The target is a TauD/TfdA-like domain-containing protein from Erwinia.

Target sequence: MKNALISTGYVYINDIRTEDEFLSVVQDVGKIVPQYDNQLVWSIKAEKRFENTYHSKNNKELMPHTECYEYNSLPPRYLALWCKEPGNEGEGFTWLSNLMPFFDMIPAGKKKELENIPLRYFSTAGLQEENIGKEAWHPFLSYAPDGTPLVRFSYTCMDYSALADFSDLRDELMTFINANAIKIAWKKNALLIWDNFRLVHSRSGYSNYNRELRRVWLVED

Starting minibinder sequence: SSEKLKRIVRSIKFFIPNLESFQRILAIVQRSKDEGKEVLDDEAIEELAKIAKENGLKYDQEVIPLINLVQALLKKARDGSDTVLEEALEEYES

The predicted pose of the binder on its target:
């Protein structure tokens, strides 16, 4: 499991039949930390009344992003999703794409710009008062205190305007993300863990309101 | 607080850089407040989506963040002083 996370940045595991098993497996990877409202496990399940507002509570497509890009602190190292109810076949996919190879494909000067120029990341209004207007400033490519590289990305909530020739960068990133995307078709009792420092994630839309994934955030011990 | 208002306005300006469009958003918020609405109604959401499309936001995934931010602005306007929307315009222009 740890070797797959190091090499590919993700692992998909079948037959995790209870939440207790889910929590037990992910605790071998890292330390579970609180999310919103101090909850360790967050339910991702659509409600009709949130159709036009809260992404974790609606059934619409989510554009590619990393988790907690708007935090001043380090984002969680790993995310885990456990499928309690998969919904309908052919929809509600999770997509993963490793952004690190992008930096090997661009000029060194552009990479240096992305490492040094802070960009504004922000949240939209959410259910939690403390998240309203949340913002942070980070280079697109940055480094944890131990030297580990990480990216912060949001297709919609990341201001590129401080970068030279920024009008093309978002389209270039999306072309790269889509060309390298790994498709996850959910099955009941499946568990996905991925490296949030390297992989962006997205979700296709779905119609079945019984679909439910459960999420934890993990930091390294 | 005043700092939260500035962050909300800065985020709206990111999506809506056109001043006339922002003034139309303020009019929607003022109308919603005058009608005693706690949340934006379907008519207001449709008007916001139209303004967003005029400003190049073509997909629902791009419009939802704007709706959330304008909802937050309505909450600030309802909870705060009568000058909140004037302060929002000043921040937008600053």
């Amino acid at each position: 499991m740890k070797n797959a996370l190091i090499s590919t940045g993700y692992v998909y595991i079948n037959d995790i039949r209870t939440e207790d098993e889910f929590l037990s497996v992910v605790q071998d990877v890292g330390k579970i930390v609180p999310q919103y409202d101090n909850q360790l496990v967050w339910s991702i399940k659509a409600e009709k009344r949130f159709e036009n507002t809260y992404h974790s509570k609606n059934n619409k497509e989510l554009m590619p992003h990393t988790e907690c890009y708007e935090y001043n602190s380090l984002p969680p190292r790993y995310l885990a999703l456990w499928c309690k109810e998969p919904g309908n076949e052919g929809e509600g996919f999770t997509w993963l794409s490793n952004l690190m190879p992008f930096f090997d494909m661009i000029p060194a000067g552009k990479k240096k710009e992305l490492e040094n120029i802070p960009l504004r990341y922000f949240s939209t209004a959410g259910l939690q008062e403390e998240n309203i207007g949340k913002e942070a400033w980070h280079p697109f490519l940055s480094y944890a205190p131990d030297g580990t590289p990480l990216v912060r990305f949001s297709y919609t909530c990341m201001d590129y305007s401080a970068l030279a020739d920024f009008s093309d960068l978002r389209d270039e990133l999306m072309t790269f993300i889509n060309a390298n995307a790994i498709k996850i078709a959910w099955k009941k009792n499946a568990l996905l863990i991925w490296d949030n420092f390297r992989l962006v994630h997205s979700r296709s839309g779905y119609s079945n309101y019984n679909r439910e994934l459960r999420r934890v955030w993990l930091v390294e011990d | 607080s005043s700092e939260k208002l500035k962050r909300i306005v800065r985020s709206i300006k990111f999506f809506i850089p056109n001043l006339e469009s922002f003034q139309r958003i303020l009019a929607i918020v003022q109308r919603s407040k005058d009608e005693g609405k706690e949340v934006l109604d379907d008519e207001a959401i449709e008007e916001l989506a139209k303004i967003a499309k005029e400003n190049g936001l073509k997909y629902d995934q791009e419009v939802i963040p704007l709706i959330n931010l304008v909802q937050a602005l309505l909450k600030k306007a309802r909870d705060g002083s009568d000058t909140v929307l004037e302060e929002a315009l000043e921040e937008y222009e600053s």

Nobody has measured binding here; every structure and outcome is a computed prediction.

We begin with Q61M and N68Y, in the binder's helix 4. Gln61 hydrogen-bonds to target Glu61, and Asn68 to the backbone of target Thr53. The prediction marks this candidate as sharply affinity-lowering. Met61 keeps its neighbours and Tyr68 lies along target residues 124 to 126, but both hydrogen bonds vanish, which probably contributes. The starting design remains the current lead.

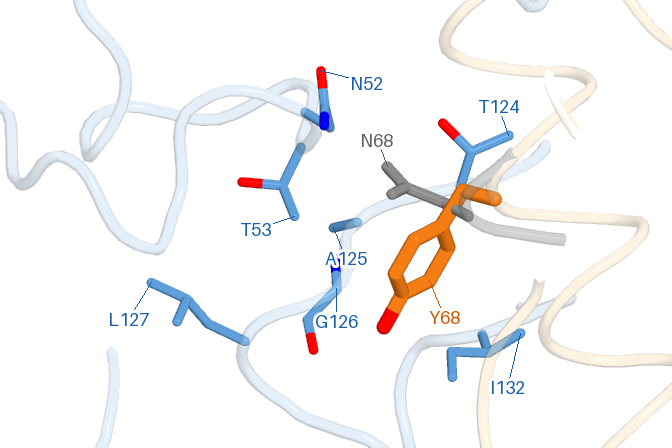
N68Y near target Thr53, Thr124 and Gly126, with the old side chain gray, the new one orange and target residues blue. Dashes in these pictures mark polar contacts in a single prediction; the text counts only contacts that most of the models share.

Next come E62Q and I64H. Binder Glu62 rests against target Tyr155, and Ile64 against target Asn52, Thr53 and His55. The computed verdict is strongly destabilizing for binding. The model cannot place this binder reliably, so we have no contacts to explain why.

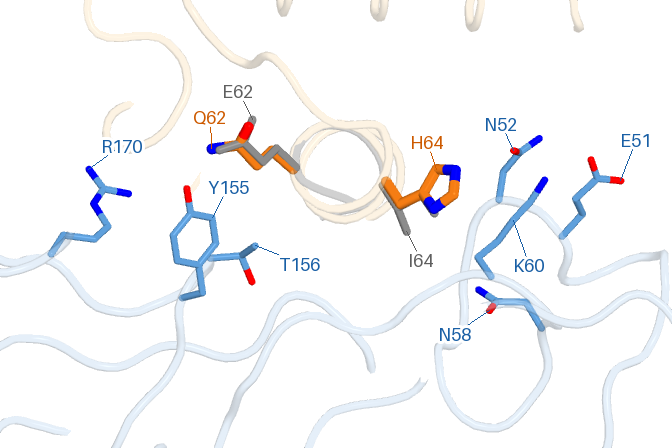
I64H and E62Q with target Asn52, Lys60, Tyr155 and Arg170.

Now take P65E and Q71N. Binder Pro65 touches target Thr124, while Gln71 has no lasting partner. Judged against the current lead, the predicted hold is firmer, and both mutations carry forward. Glu65 hydrogen-bonds to target His55, Thr124 and Thr156 and reaches Cys157; Asn71 only grazes target Thr53. A carboxylate suits this cluster of hydrogen-bond donors, making Glu65 the likelier contributor, though the pair is not separated.

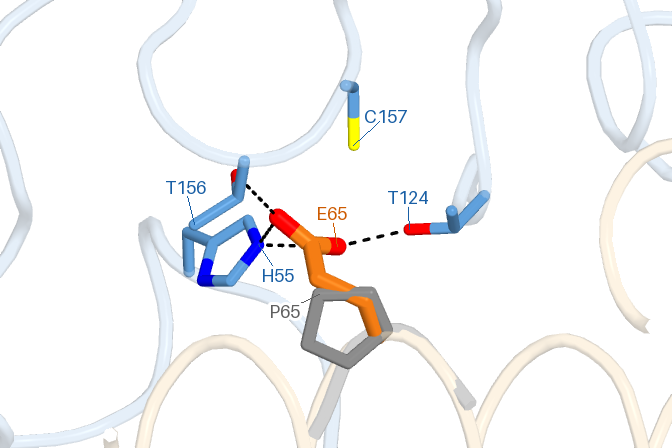
P65E with target His55, Thr124, Thr156 and Cys157.

We turn to Y59H and D79E. Tyr59, in a binder loop, leans on target Met63 and Tyr155; binder Asp79 makes no consistent contact. With these mutations, the modelled interaction is favoured, and this becomes the current lead. His59 keeps both neighbours and adds a hydrogen bond to Tyr155, while Glu79 stays unengaged. The smaller polar ring may fit this spot better.

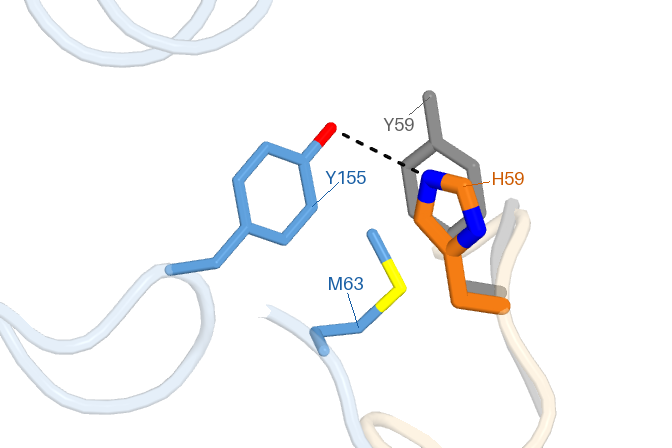
Y59H with target Met63 and Tyr155.

Consider E62K with E65W. Binder Glu62 now forms a salt bridge with target Arg170, and Glu65 holds its polar network. On this prediction, the pair would make binding much weaker, so we drop it. Lys62 loses the bridge, and Trp65 fills the same site but hydrogen-bonds only to target Thr156. Bulk seems a poor substitute for matched polar groups.

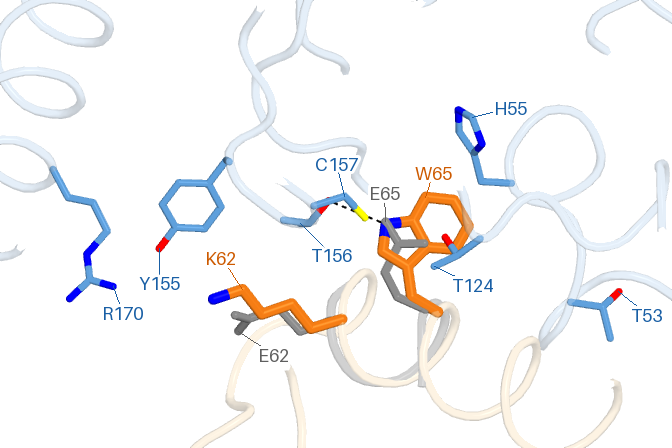
E65W and E62K with target His55, Thr124, Thr156 and Arg170.

Another candidate combines R7E and H59R. Arg7, in the binder's helix 1, lies against target Gly133 and Glu135, and His59 hydrogen-bonds to target Tyr155. Here predicted binding suffers badly. Glu7 puts negative charge beside Glu135, Arg59 loses the hydrogen bond, and binder Lys4 gives up its salt bridge to target Glu129. Repulsion is one plausible cause.

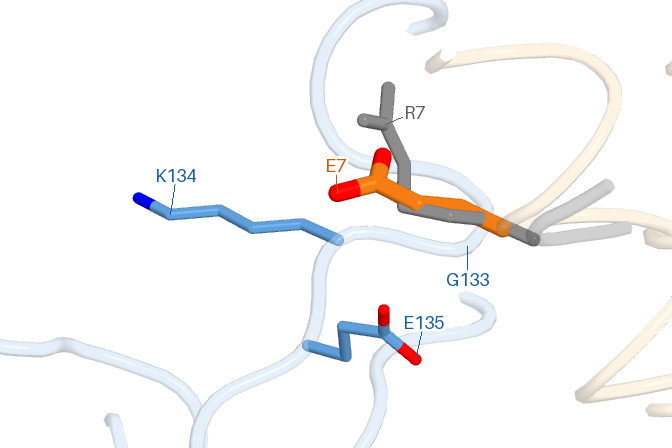
R7E with target Gly133, Lys134 and Glu135.

V39E and V70A change two binder valines, one in a loop and one in helix 4, neither in regular contact with the target. The model classes this candidate as affinity-enhancing, and it becomes the current lead. Glu39 merely brushes target Tyr54, and Ala70 stays out of contact. Elsewhere, binder Ile8 and Lys75 meet target Ile132, and Lys76 pairs with target Glu129, although some other contacts fade. Any benefit looks indirect.

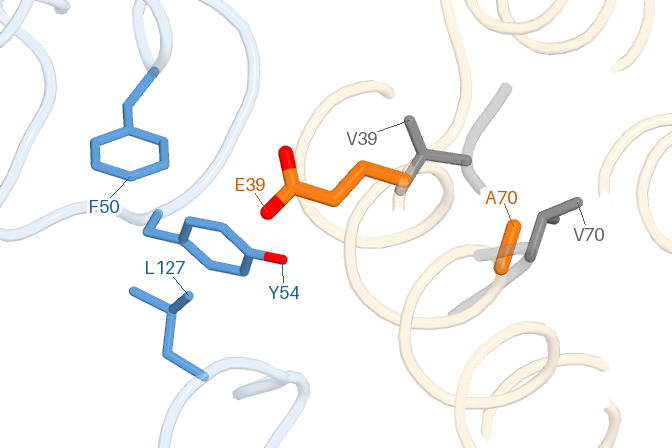
V39E and V70A with target Phe50, Tyr54 and Leu127.

Now we try E65N and K75D. Binder Glu65 bonds to target His55, Thr124 and Thr156, while Lys75 pairs with target Glu129 and touches Ile132. The predicted verdict is destabilizing for binding. Asn65 keeps those hydrogen bonds but is uncharged and packs less widely, and Asp75 faces Glu129 with a like charge. Either could account for the loss.

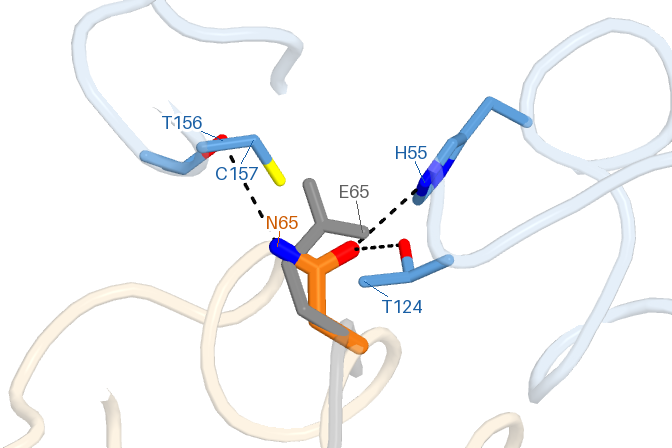
E65N with target His55, Thr124, Thr156 and Cys157.

Next are R10E and E65P. Binder Arg10 bridges to target Glu135 while lying beside target Arg120, and Glu65 has its usual polar partners. Compared with the current lead, the modelled grip is far looser. Glu10 trades partners, pairing with Arg120 but sitting near Glu135. Pro65 retains only its contact with target Thr124, so the missing hydrogen bonds are the natural suspect.

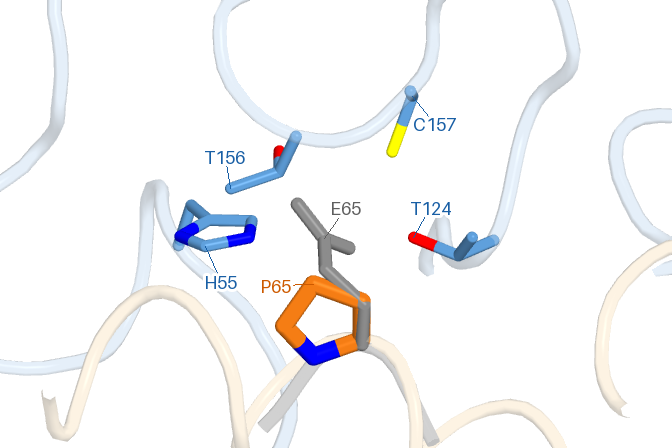
E65P with target His55, Thr124, Thr156 and Cys157.

F14Q and F15I replace two helix 1 rings. Both rest on target Phe122, and binder Phe14 also touches target Asp159. Under these mutations, interaction is predicted to be disfavoured. Gln14 gains hydrogen bonds to target Arg120 and the Met158 backbone, and Ile15 reaches target Thr156. Both still touch Phe122, which suggests that this patch prefers aromatic partners.

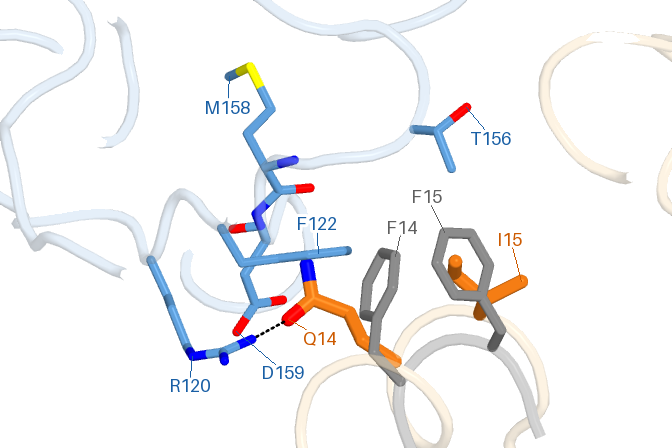
F14Q and F15I with target Arg120, Phe122, Thr156 and Met158.

We revisit E65N, this time with A72E. Binder Glu65 sits among target His55, Thr124, Thr156 and Cys157, and Ala72 just skims target Ile132. The calculation says binding would be weaker. Asn65 again keeps its hydrogen bonds but loses Cys157. Glu72 settles against Ile132, while binder Ile8 loses that contact. Two setbacks with asparagine hint that glutamate's length or charge matters, though E65N is never tested alone.

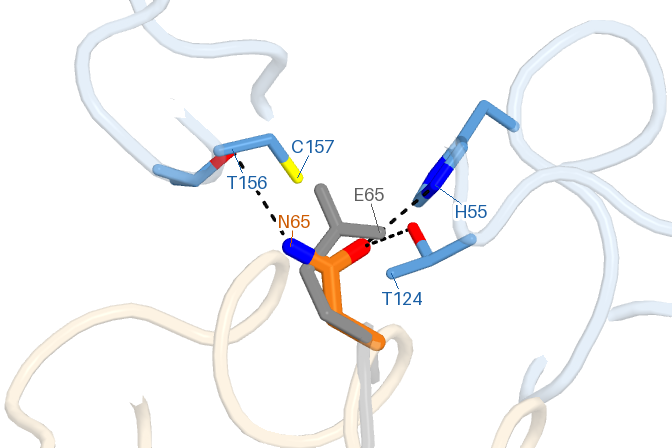
E65N with target His55, Thr124, Thr156 and Cys157.

Then come E39K and E79L. Binder Glu39 lightly touches target Tyr54, and Glu79 sits near the similarly charged target Glu129. For this pair, computed binding suffers. Lys39 grazes target Arg49, and Leu79 has no stable partner. Removing a like-charge pairing might have helped, but binder Ile8 and Lys75 both lose target Ile132. The mutated residues' own contacts explain little.

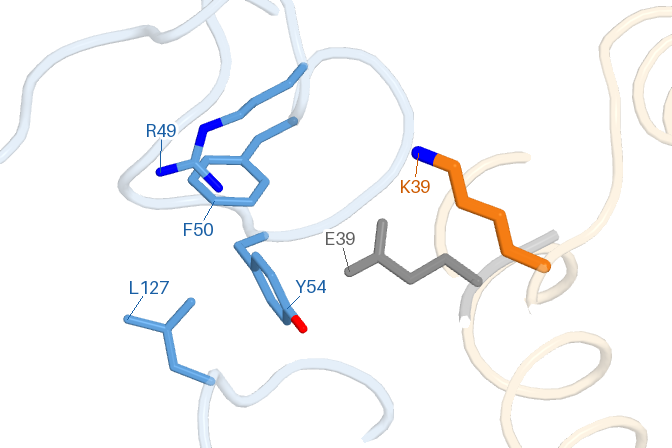
E39K with target Arg49, Phe50 and Tyr54.

Take R7Y with H59Q. Binder Arg7 now has a salt bridge to target Glu135, and His59 rests on target Tyr155. The model labels the candidate strongly affinity-lowering. Gln59 still touches Tyr155, and Tyr7 spreads onto target Phe122 and hydrogen-bonds to Ser123. However, the binder shifts, and the bridges from its positions 4 and 7 disappear. The new contacts apparently cannot compensate.

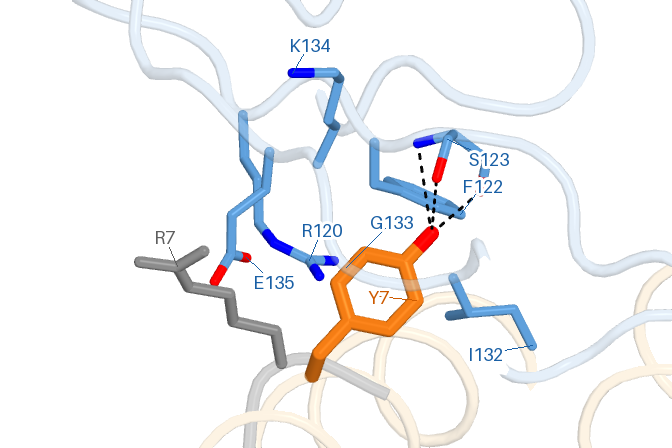
R7Y with target Phe122, Ser123, Gly133 and Glu135.

R7K and Q61M are more conservative. Binder Arg7 pairs with target Glu135, and Gln61 now hydrogen-bonds to target Thr156 and the Met63 backbone. The modelled verdict is destabilizing for binding. Lys7 keeps the charge yet forms no salt bridge, and Met61 preserves the packing without the hydrogen bonds. Similar size or charge may not be enough at these sites.

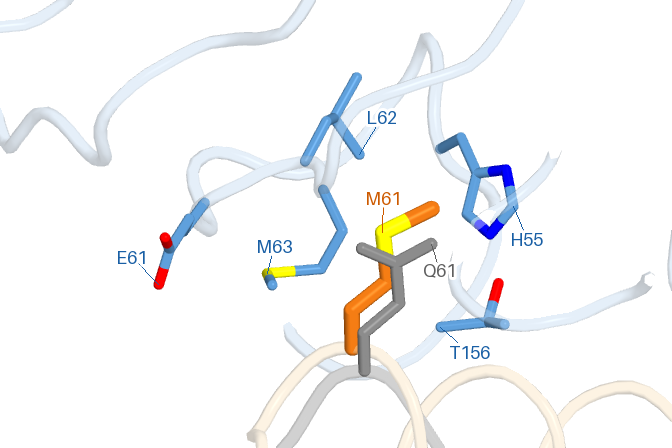
Q61M with target His55, Leu62, Met63 and Thr156.

We move to A70V and K76I. Binder Ala70 has no regular target contact, while Lys76 bridges to target Glu129. Against the current lead, the predicted hold is looser. Neither new side chain engages the target. The lost bridge is a plausible reason, but restoring Val70 also undoes part of an earlier successful pair.

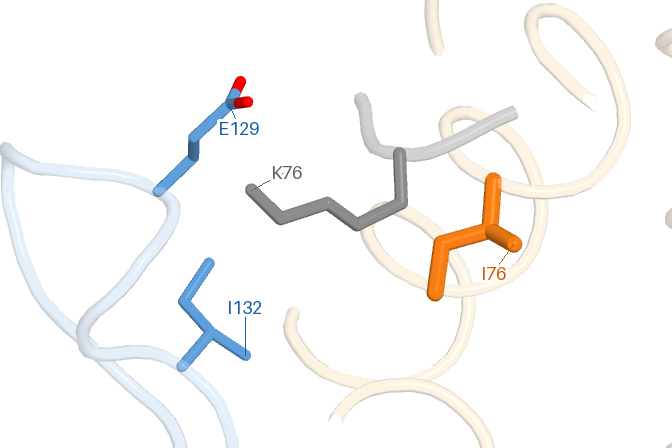
K76I with target Glu129 and Ile132.

Now consider R7Q and I67T. Binder Arg7 has its bridge to target Glu135, and Ile67 only skims target Asn52 and Thr53. In the model, interaction is disfavoured. Thr67 remains just as marginal, while neutral Gln7 keeps its neighbours but loses the bridge, and binder Lys4 lets go of target Glu129. Weaker charge pairing is the likely cause.

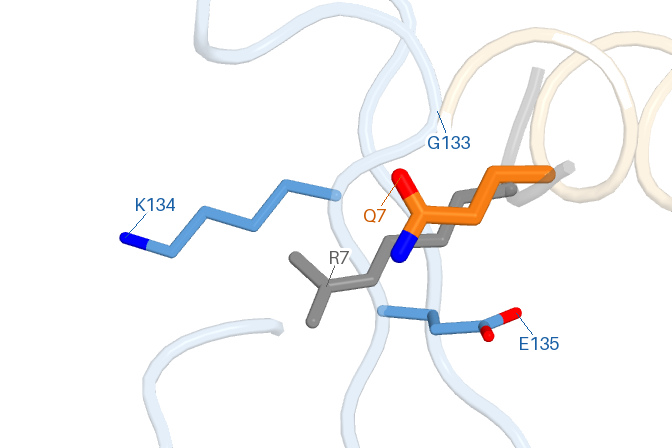
R7Q with target Gly133, Lys134 and Glu135.

Here are I64Y and K75M. Binder Ile64 touches target Asn52, Thr53, His55 and Lys60; Lys75 pairs with target Glu129 and touches Ile132. On this prediction, binding would be about the same, and we keep the current lead. Tyr64 retains only Asn52 and Lys60, while Met75 swaps the salt bridge for nonpolar contact with target Leu127, keeping Ile132. Both sites may be tolerant, or the effects may cancel.

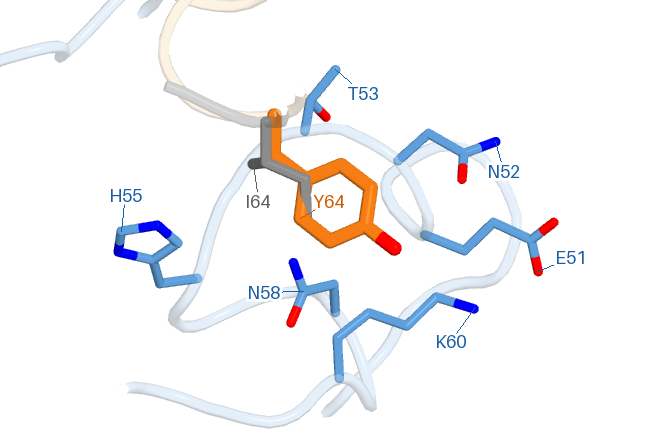
I64Y with target Asn52, Thr53, His55 and Lys60.

The best design overall is therefore the candidate that introduced V39E and V70A, which also carries P65E, Q71N, Y59H and D79E. It is predicted to bind far better than the start, with a confidently modelled interface.

Final sequence: SSEKLKRIVRSIKFFIPNLESFQRILAIVQRSKDEGKEELDDEAIEELAKIAKENGLKHDQEVIELINLANALLKKAREGSDTVLEEALEEYES

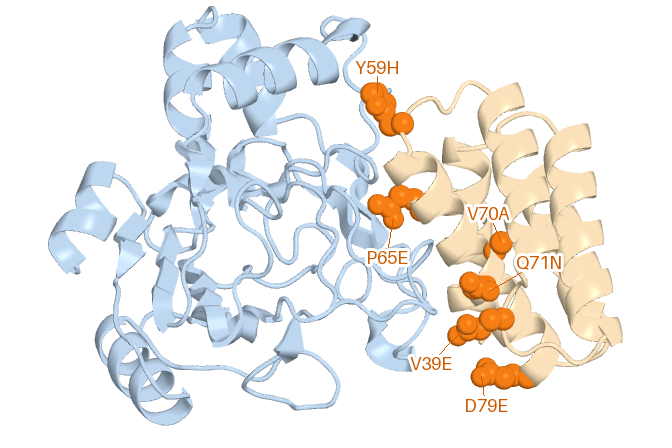
The whole final complex, with the target pale blue, the binder pale orange and side chains that differ from the start as orange spheres.

So what does this target want? Mutations always come in pairs, so each preference is an inference. On the binder's helix 4, the predictions favour glutamate at 65 for target His55, Thr124 and Thr156, glutamine at 61 to hydrogen-bond with target Met63 and Thr156, and an acid at 62 for target Arg170. Binder Ile64 and Asn68 cover the target loop around Thr53, and histidine at 59 appears to suit target Tyr155.

On helix 1, they favour aromatic rings at 14 and 15 against target Phe122, and arginine at 7, and perhaps 10, facing target Glu135. Binder Lys4 and Lys76 complement target Glu129, while position 75 seems to accept lysine or methionine beside target Ile132.

The predictions argue against placing acids at binder positions 7 or 75, shortening or enlarging Glu65, and giving up hydrogen bonds at 61 or 68 for nonpolar bulk.